User: What surface does this nanobody cover on its target, a Raineyella protein with a protein-tyrosine-phosphatase-like N-terminal domain?

Target: MDAERDRLISQIVRELTPGYRGVFDPDQIATVVNDAWDLLEHHSTINSYLPNLVTRRAREQLAALTAV

Starting nanobody: EVQLVESGGGLVQPGGSLRLSCAASGVTSDYTTMGWFRQAPGKGREFVATHSLIGGKSRTNYADSVKGRFTISRDNAGNSVYLQMNSLRAEDTAVYYCLFLKIILDPSLEPKAYWGQGTQVTVSS

Here is the predicted structure of the unmutated complex.
Amino acid sequence: MDAERDRLISQIVRELTPGYRGVFDPDQIATVVNDAWDLLEHHSTINSYLPNLVTRRAREQLAALTAV
Amino acid sequence: EVQLVESGGGLVQPGGSLRLSCAASGVTSDYTTMGWFRQAPGKGREFVATHSLIGGKSRTNYADSVKGRFTISRDNAGNSVYLQMNSLRAEDTAVYYCLFLKIILDPSLEPKAYWGQGTQVTVSS
């Protein structure tokens, strides 16, 4: 169901974007969120609430990209 | 441990082209993002382009400032990433850093980013 995924991903991107103004644009955040979704959906048999898990993983990936 | 070797920087005139290369060693993950960030004098590190590989899917993304001019690609083995930079402008002048983001499947382990030492790109007439 690509439409439901697209809607939820858009919500997650909107939630994350203010914290990365000037560092990542929304398209870059969307890429990280979609990557996190693909990762977790690939192994999602253990979890029933995917959007919250995707949001947490995307935050971790974005944090790793800003660490020095 | 992951090690990154960058090459391809240099001095070019506006409108010119360069191709950056980055080879990763010590890579053992099927879930990786490679790419490029850059840092101009007096500015913070800026996203340029990424290529992610997650479970056989690939995804690219570009900063708005480079879309249509830069192209990121990755070799078949996935250990090297390239940035073809065309129509270069003075504002592209920066040190370009190779990124390798190791994505750990285990959700209790955090992803880890590795950075190259940087290669200088200077666009000047």

Model: It covers a mostly helical surface, including the target's acidic Asp35 and Asp38, hydrophobic Leu39 and Leu65, and polar Arg57 and Gln61. Numbering is sequential along each chain. All structures and binding outcomes here are computed, and none is measured.

User: Binder Ile103 in CDR3 packs against target Leu39 and Gln61, and Pro111 against Glu60 and Gln61. Does changing isoleucine 103 to serine and proline 111 to threonine strengthen binding?

Model: No, predicted binding gets weaker, with no reliable pose. Lost packing or a looser loop could be responsible, but neither change can be singled out.

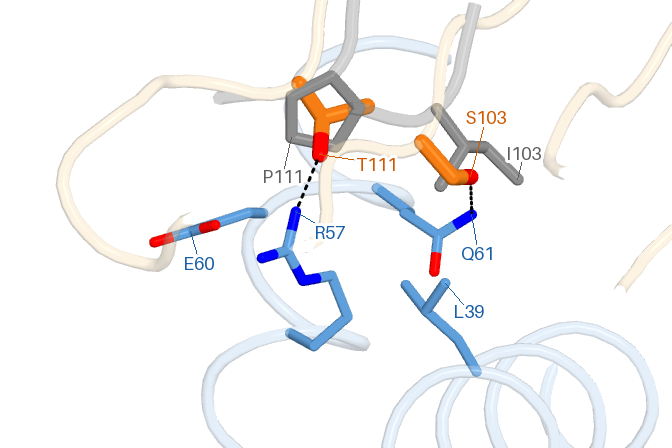
Isoleucine 103 to serine and proline 111 to threonine near target Leu39, Arg57, Glu60 and Gln61, with old side chains gray, new ones orange and target residues blue. Dashes in these pictures mark polar contacts in a single prediction; the description keeps to bonds found in a majority of the models.

User: What's the likely effect of glycine 55 to arginine, at a CDR2 position without steady target contact?

Model: Likely a gain in predicted binding, so this becomes the baseline. The arginine hydrogen-bonds to the backbone of target Asp38 and Leu39 and packs against Leu39, while binder Pro111 gains contact with Arg57. The long side chain probably reaches carbonyls that glycine cannot.

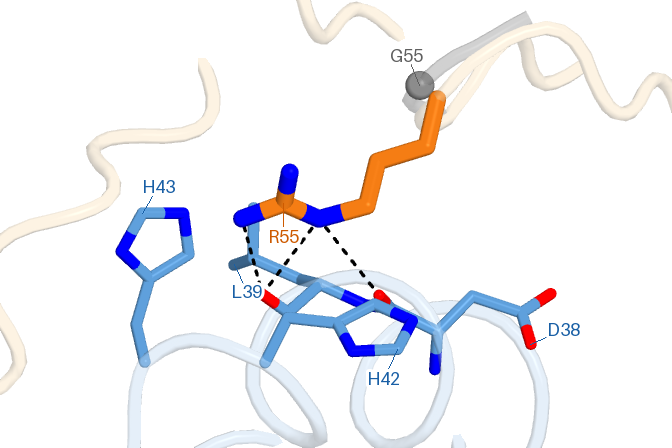
Glycine 55 to arginine, with target Asp38, Leu39, His42 and His43.

User: Binder Leu109 in CDR3 only grazes target Arg57. Would ordering leucine 109 to valine give me a better binder?

Model: No, an equivalent one is predicted, so the baseline stays. Valine hydrogen-bonds to Arg57 through its backbone, which needs no particular side chain.

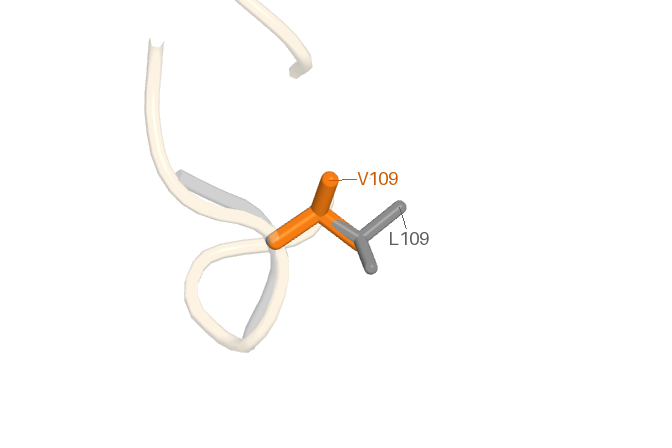
Leucine 109 to valine, with no target residue close enough to draw.

User: Binder Leu101 in CDR3 rests against target Gln61. With leucine 101 to tryptophan, does the binder become less sticky?

Model: Yes, far less sticky in the prediction, and no convincing pose emerges. The bulky rings may not fit where leucine does.

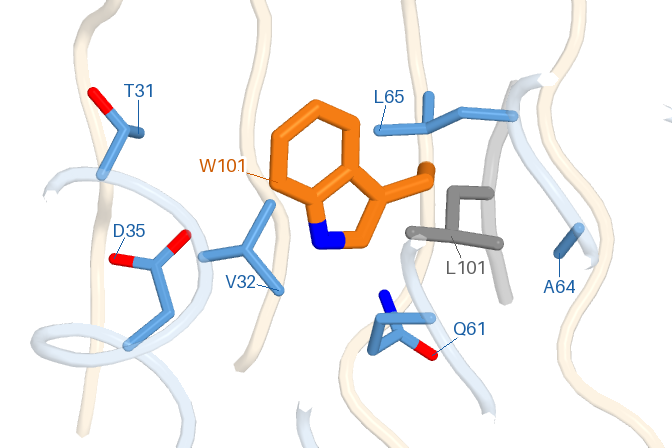
Leucine 101 to tryptophan, with target Thr31, Val32, Asp35, Gln61, Ala64 and Leu65.

User: Does leucine 109 to methionine, replacing that light touch on target Arg57, enhance affinity over the baseline?

Model: No, predicted affinity is comparable. Methionine also just brushes Arg57, suggesting this side chain contributes little.

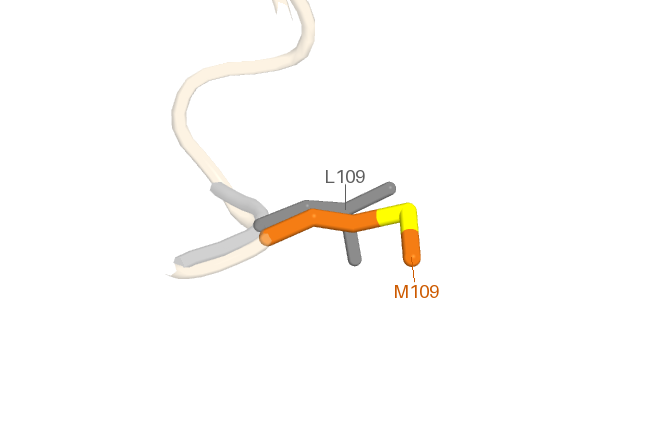
Leucine 109 to methionine, with no target residue within drawing range.

User: Binder Ile54 in CDR2 packs against target Asp35, Asp38 and Leu39. Tell me whether isoleucine 54 to valine affects binding.

Model: It doesn't appear to in the model. Valine keeps those contacts, so isoleucine's extra carbon seems dispensable. Elsewhere, binder Lys67 loses its salt bridge to target Asp27. The baseline stands.

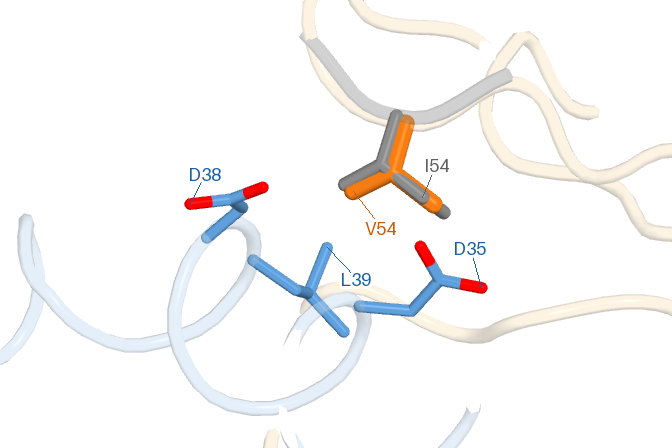
Isoleucine 54 to valine, with target Asp35, Asp38 and Leu39.

User: In the binder's CDR3, Leu101 touches target Gln61, and Asp106's backbone hydrogen-bonds to Arg57. Does leucine 101 to threonine with aspartate 106 to alanine strengthen binding?

Model: No, predicted binding gets much weaker, without a dependable pose. Together with the tryptophan result, this suggests position 101 needs leucine's size and shape, though the alanine could also be responsible.

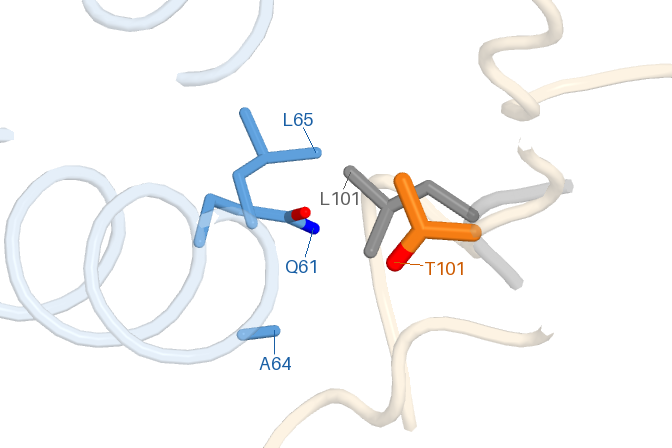
Leucine 101 to threonine, with target Gln61, Ala64 and Leu65.

User: Binder Arg59 in CDR2 forms salt bridges with target Asp35 and Asp38, packs against Thr31 and Asn34, and sits near the like-charged Arg5. What's the likely effect of arginine 59 to serine?

Model: Likely a large loss in computed binding, with no trustworthy pose. Serine is short and neutral, and losing the salt bridges probably outweighs any relief from repulsion.

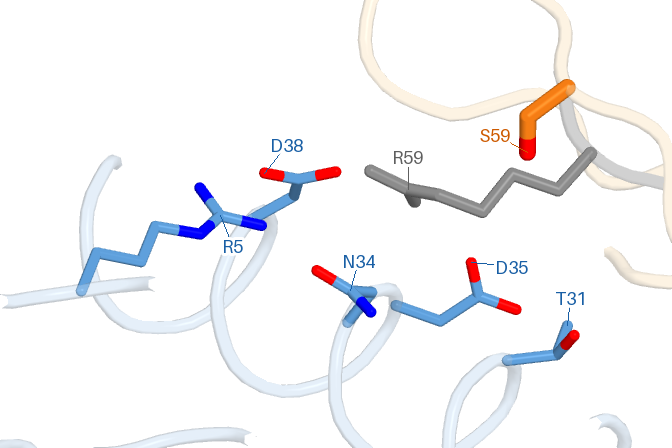
Arginine 59 to serine, with target Arg5, Thr31, Asn34, Asp35 and Asp38.

User: Binder Ile54 touches target Asp35, Asp38 and Leu39, while Leu105 in CDR3 touches Leu39 and His43. Would isoleucine 54 to valine plus leucine 105 to isoleucine give me a better binder?

Model: No, the model gives an equivalent binder, and neither change is kept. Valine retains its contacts, and the new isoleucine touches only Leu39, so packing against His43 seems optional for this position.

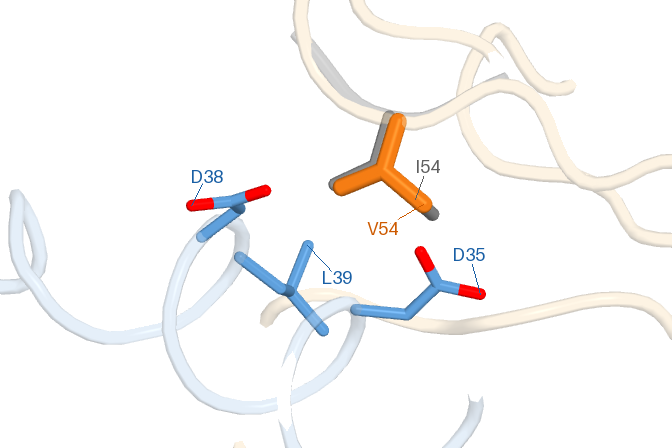
Isoleucine 54 to valine beside target Asp35, Asp38 and Leu39.

User: Binder Ile104 in CDR3 hydrogen-bonds to target Arg57 through its backbone. With isoleucine 104 to proline, does the binder become less sticky?

Model: No, it is predicted to become stickier, making this the baseline. The hydrogen bond survives, and binder Pro107 gains packing on target His43, although binder Ile103 loses Leu39. Proline may stiffen the loop in a useful shape while its carbonyl still accepts the bond.

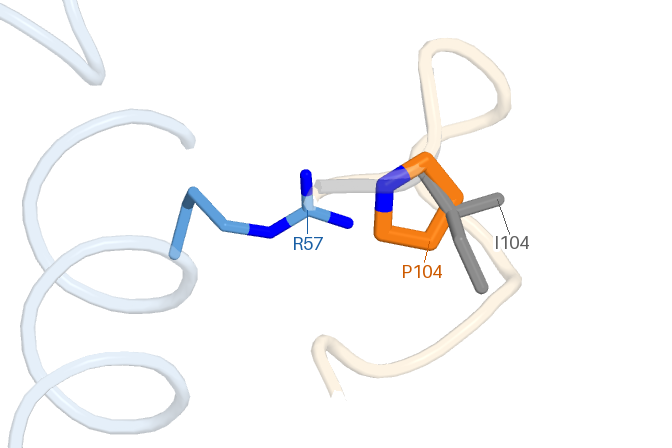
Isoleucine 104 to proline, with target Arg57.

User: Binder Ser52 in CDR2 hydrogen-bonds to target Asp35. Does the serine 52 to isoleucine variant show enhanced affinity?

Model: No, predicted affinity is greatly diminished. Isoleucine packs against Asp35 but has no hydroxyl to offer it. The pose shifts: binder Phe47 loses target Phe24, Ile54 loses Leu39, and Arg55 loses its bond to Asp38's backbone. A bulky, greasy group probably suits this spot poorly.

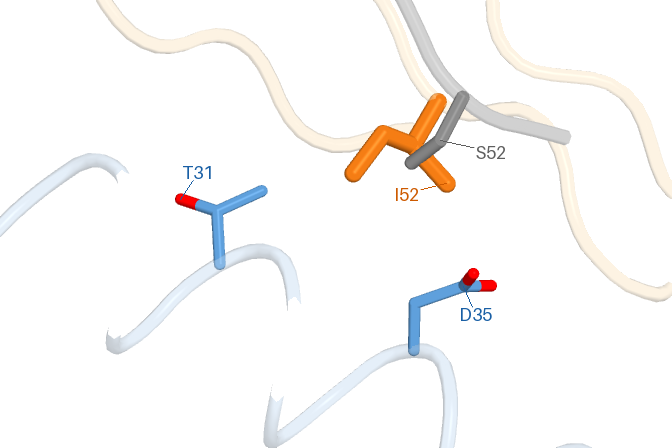
Serine 52 to isoleucine, with target Thr31 and Asp35.

User: Tell me whether arginine 59 to glycine affects binding, given that arginine's salt bridges to target Asp35 and Asp38.

Model: It seems to: predicted binding weakens sharply, and no credible pose is found. As with serine, the likely cause is losing both charge and reach.

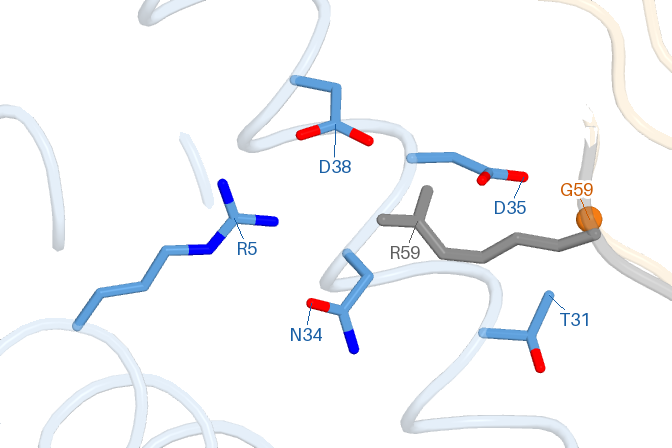
Arginine 59 to glycine, with target Arg5, Thr31, Asn34, Asp35 and Asp38.

User: Binder Tyr31 in CDR1 packs against target Leu39, and Leu109's backbone now bonds to Arg57. Does tyrosine 31 to histidine with leucine 109 to threonine strengthen binding?

Model: No, predicted binding stays about the same, so the baseline holds. Both contacts persist, presumably because histidine still offers a ring and threonine the same backbone. Binder Asp106 gains a backbone bond to target Arg57, and Pro107 gains contact with Leu40.

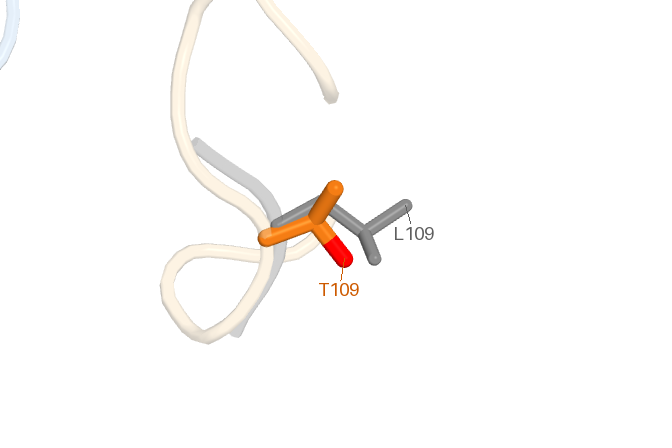
Leucine 109 to threonine, with no target residue near enough to show.

User: Binder Thr50 in CDR2 hydrogen-bonds to target Gln28. What's the likely effect of threonine 50 to glutamine?

Model: Likely a loss in modelled binding. Glutamine gives up that bond and only skims target Thr31, Val32 and Leu65, perhaps because it is too long for this spot.

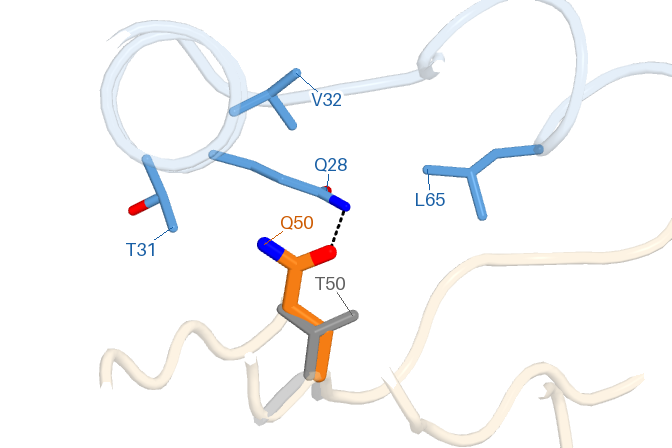
Threonine 50 to glutamine, with target Gln28, Thr31, Val32 and Leu65.

User: Binder Thr33 in CDR1 lightly touches target Asp35. Would threonine 33 to asparagine give me a better binder?

Model: No, a worse one is expected. Asparagine touches Asp35 just as lightly, and binder Asp106 gains a backbone bond to target Arg57, so the contacts don't explain the loss.

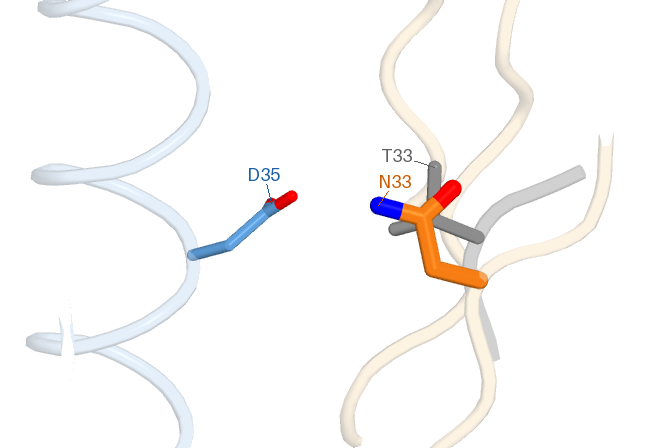
Threonine 33 to asparagine, with target Asp35.

User: Binder Ser29 in CDR1 has no steady target contact, and Ile103 packs against target Gln61. With serine 29 to aspartate and isoleucine 103 to leucine, does the binder become less sticky?

Model: No, the prediction is stickier, and both changes join the baseline. The aspartate makes no lasting contact, and leucine keeps Gln61. Binder Asp106 gains a backbone bond to target Arg57, while binder Lys67 loses Asp27 and Leu105 loses His43. These contacts don't clearly explain the gain, and neither change can take sole credit.

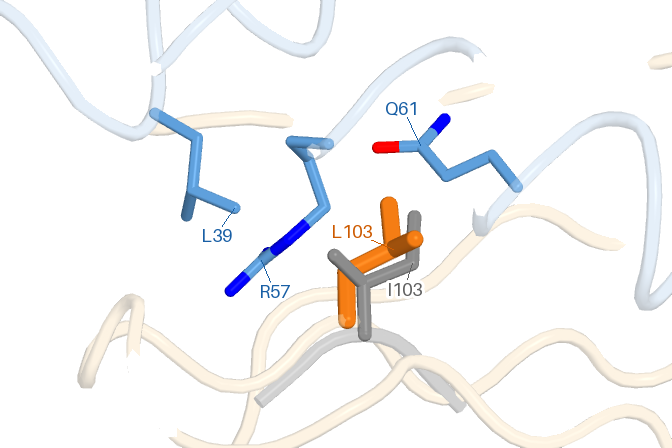
Isoleucine 103 to leucine, with target Leu39, Arg57 and Gln61.

User: Which design comes out best?

Model: The one combining glycine 55 to arginine, isoleucine 104 to proline, serine 29 to aspartate and isoleucine 103 to leucine. Its modelled interface is confident, and its predicted binding is far better than the starting nanobody's.

Final sequence: EVQLVESGGGLVQPGGSLRLSCAASGVTDDYTTMGWFRQAPGKGREFVATHSLIRGKSRTNYADSVKGRFTISRDNAGNSVYLQMNSLRAEDTAVYYCLFLKLPLDPSLEPKAYWGQGTQVTVSS

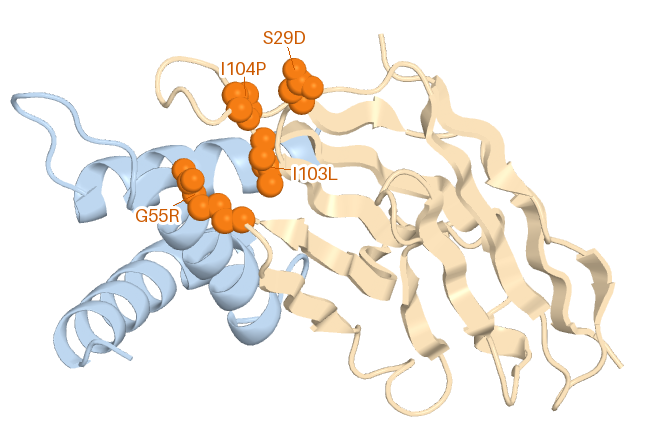
The final complex, with the target pale blue, the binder pale orange and changed side chains as orange spheres.

User: What does this target want from a binder?

Model: The predictions favor a CDR2 matched to the target's Asp35 and Asp38: Arg59 for salt bridges, a small hydrogen-bonding Ser52, and Arg55 reaching the nearby target backbone. They also favor binder Thr33 and Thr50, and isoleucine or valine at 54.

In CDR3, they favor Leu101 against target Gln61 and Leu65, a hydrophobic side chain at 103, and Pro104 in a loop whose backbone bonds to target Arg57. Binder position 109 tolerates varied side chains.

They disfavor a short, neutral residue at binder position 59, hydrophobic bulk at 52, a large ring at 101, and the paired polar changes at 103 and 111.